User: The target is a bacterial ABM domain-containing protein: MILRGTTADFRGVELAFFRLKNDVSEAQLLAFSERVDNMFLANQEGLLARFLLRGNAGHYADVTFATTQTRAEEICQLWLSHVAAKAYLTLLDECSVDMSFWTRIG

The starting design is a 94-residue minibinder: GRAANARALARRLRRNRVRFARAFLRQLPGRSYSPELIERVAAEAADIVVREIGPRIEHLLPTGDDTEGEYAWFVIRFRRVFLRELRREVRRAA

In silico complex, binder last:
Amino acid sequence: MILRGTTADFRGVELAFFRLKNDVSEAQLLAFSERVDNMFLANQEGLLARFLLRGNAGHYADVTFATTQTRAEEICQLWLSHVAAKAYLTLLDECSVDMSFWTRIG
Amino acid sequence: GRAANARALARRLRRNRVRFARAFLRQLPGRSYSPELIERVAAEAADIVVREIGPRIEHLLPTGDDTEGEYAWFVIRFRRVFLRELRREVRRAA
């Protein structure tokens, strides 16, 4: 989890919905997610908060709050720059990943 | 090497572009699209993804043969590009 004191100032959001590969557990997802937080996302300026969510029927969401929508998009592109970020992606059913970017209006 | 891995990832994405495009569309409620439209847009989207990834990110690729994380990223990117380009084509035809 990333949570900064300026989180209330967010103007951009990334929503990513996905399923896990059949042989991947939620415990593995959490362990890899913590490495992504500590080794990659903690160093990203403008990332204000991140939450990993469990939904129904094996669905998950990875939600990030950034200073702007553009910054959220830039951070997403930088996932190829870090081994921990790429390792996390191998846990996901890549065809199930539905990713979108949003600007706060309220 | 990195260049060989970049070419292999591009080929792997291109070989599977129509299969992925159809899988994405099955996950979405709504319209039926002609096979010809799906094939054309999938080809365009794969080309866009490969061009965005070319020399700019080749240096980030591994030298070994484990490229599964990079491939996952390409497929995720391809989905967004394919759906964007498909919506553009549908709007242009309307």

How does it sit?

Expert: All structures and binding effects here are computed, not measured. The binder's third helix supplies most contacts. W73 hydrogen-bonds to the backbone of target C76 and lies against target Q77, L80 and L89. I76 meets target V97 and M99, and R80 meets target F101. E70 and R79 form salt bridges with target K86 and D98, respectively. Helix 1 covers target C95, while helix 2 reaches target L80 and S81.

User: The first round swaps binder I to V at position 57 and R to Q at position 77. What happens?

Expert: The modelled interface improves, and this becomes the baseline. In helix 2, I57 only grazes target L80, whereas the smaller valine settles against target Q77 and L80. The binder's new Q77 brushes target C76 and M99, where arginine has no lasting contact. Binder Q27 loses its hydrogen bond to target C95. Either swap could account for the gain.

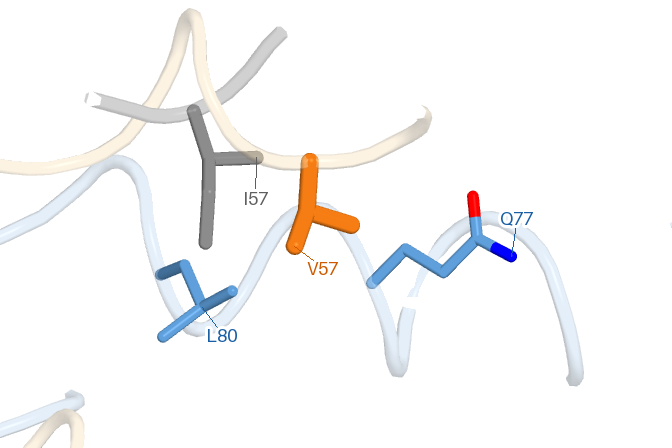
I to V at position 57, with the old side chain gray, the new one orange, and target Q77 and L80 blue. Dashes in these pictures mark polar contacts in a single prediction; the text goes by what most predictions agree on, which may be fewer bonds.

User: What about Q to R at position 27, L to R at position 60 and W to F at position 73?

Expert: These are expected to reduce affinity sharply. R27 gains a salt bridge with target D93 and R60 reaches target S81, but phenylalanine lacks the ring NH that bonds to target C76. The binder also shifts, and R80 loses the backbone hydrogen bond it makes to target M99 in the baseline.

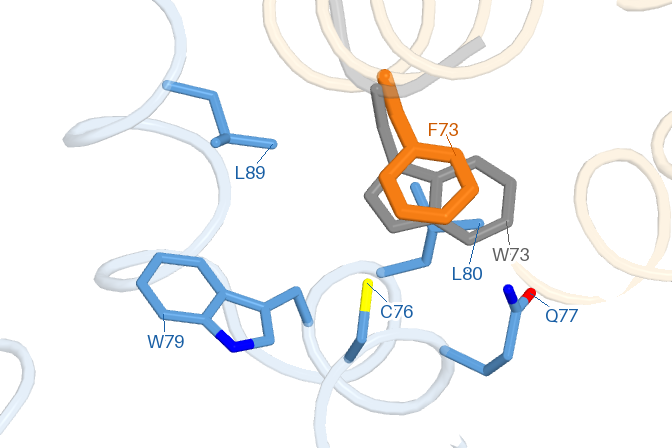
W to F at position 73, among target C76, Q77, L80 and L89.

User: And Q to F at position 27, V to A at position 57 and I to V at position 76?

Expert: The modelled interface deteriorates badly, and the binder cannot be placed reliably. Trimming V57 and I76 may weaken packing around target L80, V97 and M99, but there are no trustworthy new contacts to confirm that.

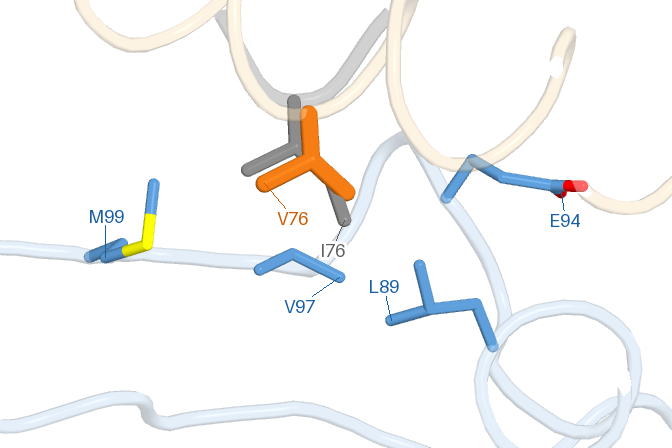
I to V at position 76, near target V97 and M99.

User: How about F to Y at positions 20 and 24, with E to D at position 68?

Expert: The combination is predicted to be harmful. Both tyrosines still cover target C95, and position 68 still grazes target T90, although V57 loses target Q77. The added hydroxyls may suit the cysteine patch poorly, but the contacts explain little.

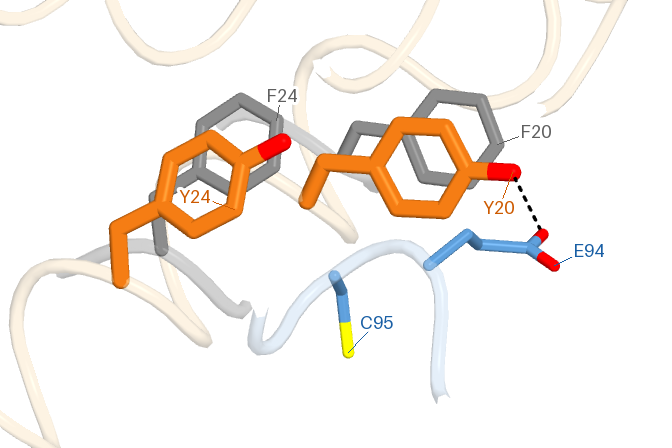
F to Y at positions 20 and 24, beside target E94 and C95.

User: What does W to M at position 73 do alone?

Expert: It is expected to reduce affinity. Methionine keeps contact with target L80 and L89 but gives up target Q77 and the hydrogen bond to C76. Hydrophobicity alone seems insufficient where tryptophan offers both a broad ring and a donor.

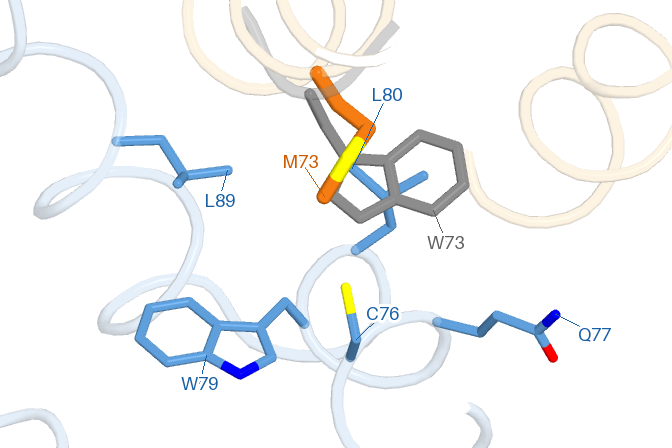
W to M at position 73, among target C76, Q77, L80 and L89.

User: Suppose the round combines F to Y at position 20, L to V at position 60 and A to R at position 72.

Expert: That is predicted to be very harmful. Positions 20 and 60 keep their partners. R72 trades alanine's contact with target L89 for T90 and a salt bridge to E94, but approaches the positive target K21. Binder R80 also loses target M99. Repulsion or bulk may outweigh the new bridge.

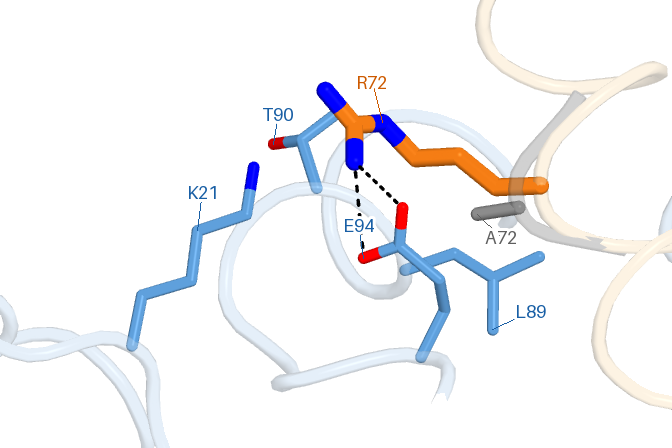
A to R at position 72, with target K21, L89, T90 and E94.

User: And E to W at position 70?

Expert: The modelled interface deteriorates. Tryptophan still touches target L80 but loses K86, suggesting that glutamate's salt bridge is worth more here than a large ring.

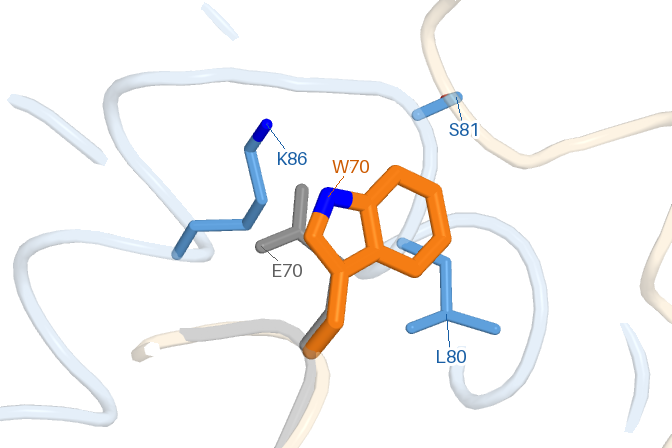
E to W at position 70, near target L80 and K86.

User: What about L to P at position 60 with R to K at position 80?

Expert: The pair is expected to reduce affinity greatly. Position 60 lets go of target L80, position 80 lets go of target M99 and F101, and W73 loses its hydrogen bond. Proline may distort helix 2, while lysine preserves the charge but lacks arginine's flat, multiply bonding tip.

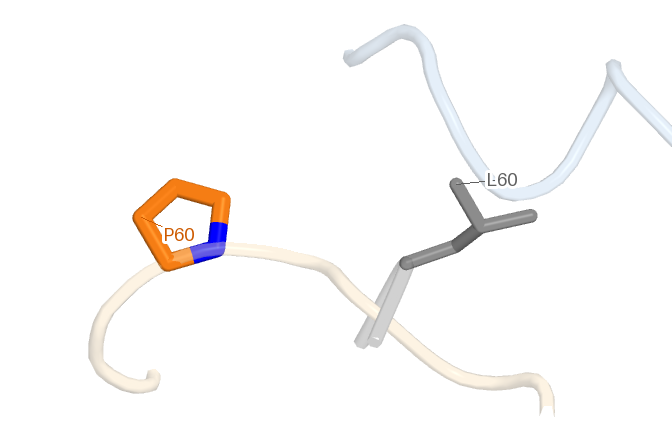
L to P at position 60, with the old binder laid onto the new pose.

User: What if the only swap is R to I at position 80?

Expert: It is predicted to be harmful. Isoleucine still touches target M99, but cannot donate the hydrogen bond to its backbone and no longer reaches target F101.

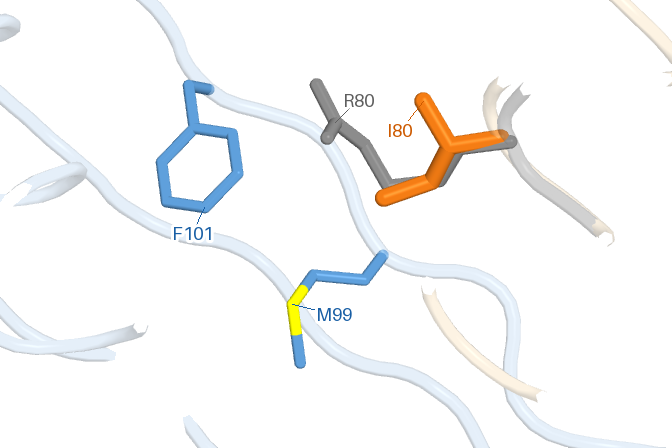
R to I at position 80, beside target M99 and F101.

User: How do A to R at position 23, I to G at position 76 and R to K at position 79 fare?

Expert: The modelled interface deteriorates severely, leaving no dependable binding arrangement. In the baseline, these positions cover target C95 and V97 through M99. Glycine removes a packing side chain and may loosen helix 3, though its share of the damage is unknown.

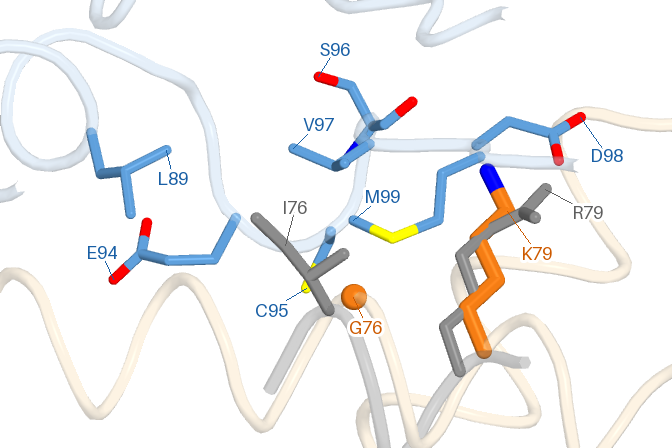
R to K at position 79 and I to G at position 76, along target V97, D98 and M99.

User: And R to L at position 80?

Expert: This is expected to reduce affinity. Like isoleucine, leucine retains target M99 but loses the hydrogen bond and target F101. Both results suggest that arginine's reach and donor groups matter.

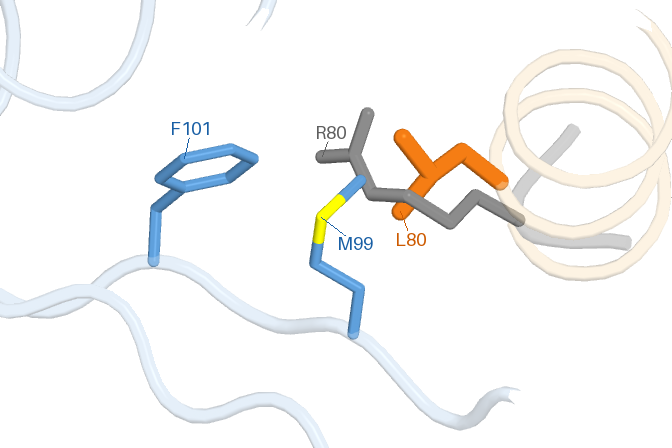
R to L at position 80, beside target M99 and F101.

User: What about F to L at position 20, F to I at position 24 and E to R at position 68?

Expert: Together they are expected to enhance affinity, and all join the baseline. I24 stays against target C95, L20 now only brushes it, and R68 grazes target T90 as glutamate does. Elsewhere, Q27 gains a hydrogen bond to target D93, L60 reaches target Q77, and A72 meets target E94. Smaller helix 1 side chains may let the binder settle differently, but the charge reversal could also contribute.

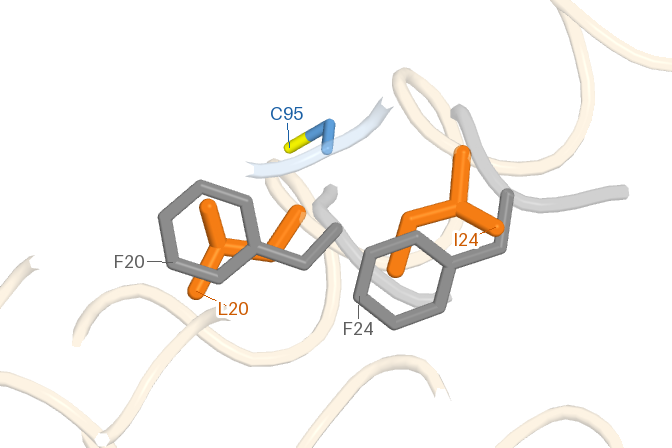
F to I at position 24 and F to L at position 20, around target C95.

User: What does P to G at position 62 do?

Expert: It is predicted to be helpful and is carried forward. In this loop, proline has no stable target partner, while glycine lightly touches target K86. Binder I76 loses a contact with target E94. These small changes hardly explain the gain, which may come from loop flexibility.

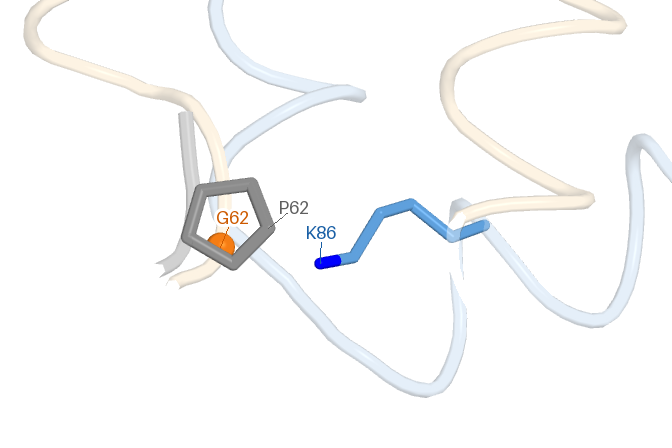
P to G at position 62, near target K86.

User: And I to H at position 76?

Expert: The modelled interface is about as good as before, so the baseline keeps isoleucine. Histidine holds target V97 and M99 and adds E94, while Q27 gains a bond to the backbone of target S96. In apparent compensation, A72 loses target E94, and R79 and R80 lose backbone bonds to target V97 and M99.

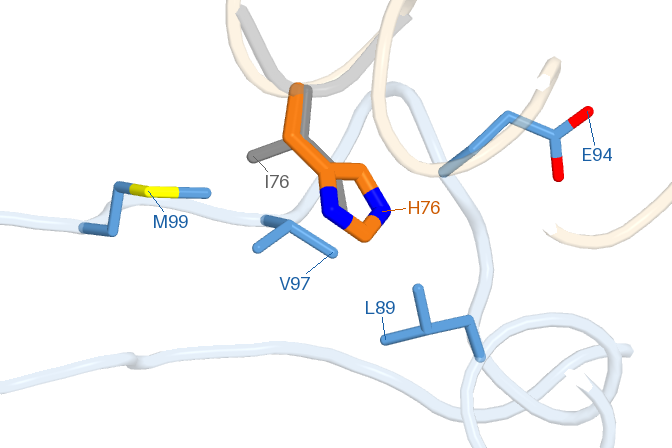
I to H at position 76, among target E94, V97 and M99.

User: How about L to Q at position 20 with Q to D at position 27?

Expert: They are predicted to be harmless but bring no gain, so the baseline stands. Q20 makes fuller contact with target C95. D27 exchanges the hydrogen bond to target D93 for a salt bridge with target R19, a benefit that D93's nearby negative charge may cancel.

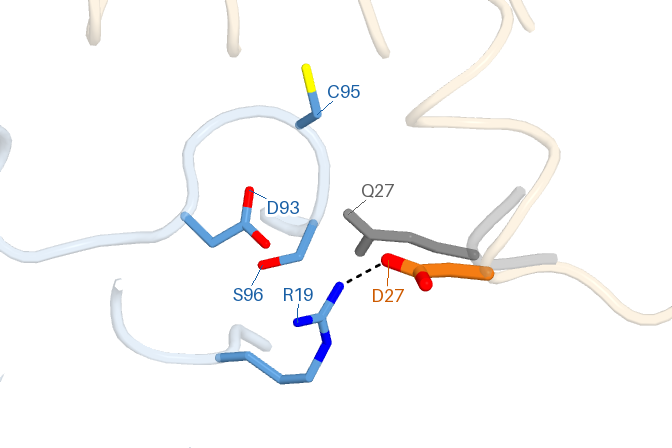
Q to D at position 27, with target R19 and D93.

User: What if Q to D at position 27 comes with V to N at position 57 and A to F at position 72?

Expert: That round is expected to reduce affinity substantially. D27 has the same mixed electrostatics, pointing suspicion toward its companions. Polar N57 loses target Q77. F72 adds target K21 and T90, but R79 and R80 lose backbone bonds and R80 leaves target F101, perhaps because the ring displaces helix 3.

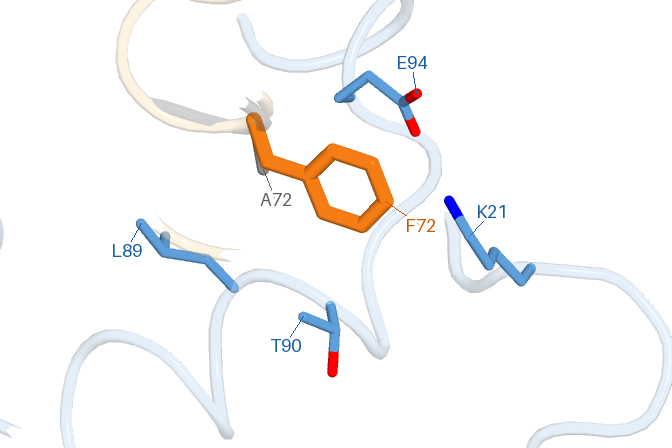
A to F at position 72, with target K21, L89, T90 and E94.

User: And A to V at position 23?

Expert: Predicted affinity is essentially unchanged, and alanine stays. Both side chains rest on target C95, and valine's extra bulk finds no new partner.

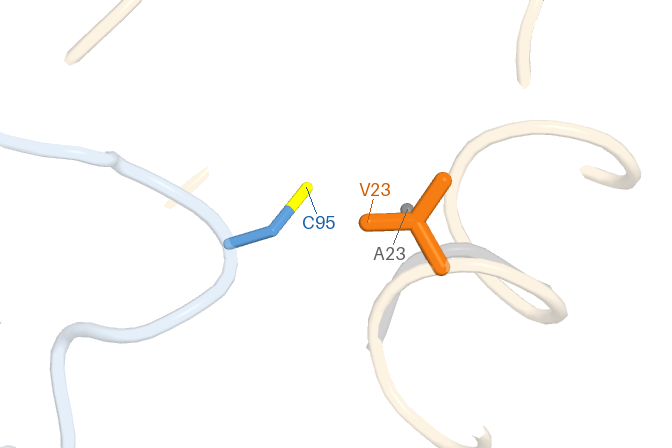
A to V at position 23, beside target C95.

User: Which design ranks best overall?

Expert: The baseline carrying L20, I24, V57, G62, R68 and Q77, whose modelled interface is far better than the start's: GRAANARALARRLRRNRVRLARAILRQLPGRSYSPELIERVAAEAADIVVREIGPRVEHLLGTGDDTRGEYAWFVIQFRRVFLRELRREVRRAA

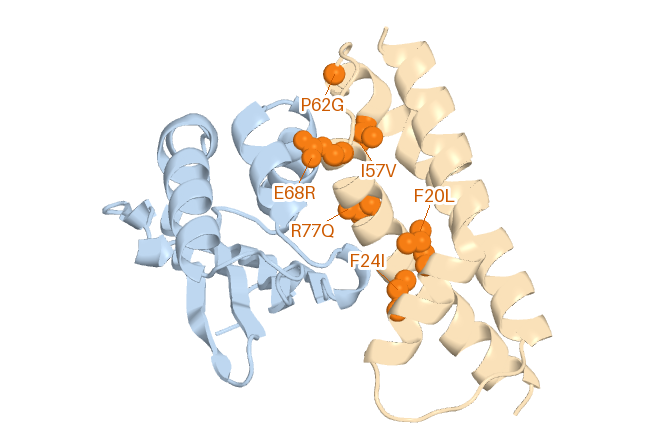
The final complex, with the target pale blue, the binder pale orange and side chains that differ from the start as orange spheres.

User: What does this target want from a binder?

Expert: The predictions favor a helix that combines packing with well-placed polar groups. Single swaps support tryptophan at 73 for target C76 and its neighbors, glutamate at 70 for target K86, and arginine at 80 for target M99 and F101. R79 pairs with target D98, though no swap isolates it. Position 76 accepts isoleucine or histidine against target V97 and M99.

Around that core, they favor glycine at 62 and, as parts of combined swaps, aliphatic residues at 20, 24 and 57. They disfavor replacing the hydrogen-bonding or charged anchors with hydrophobic bulk. Large residues at 72, proline at 60 and smaller residues at 76 also look risky, though that evidence comes only from combinations.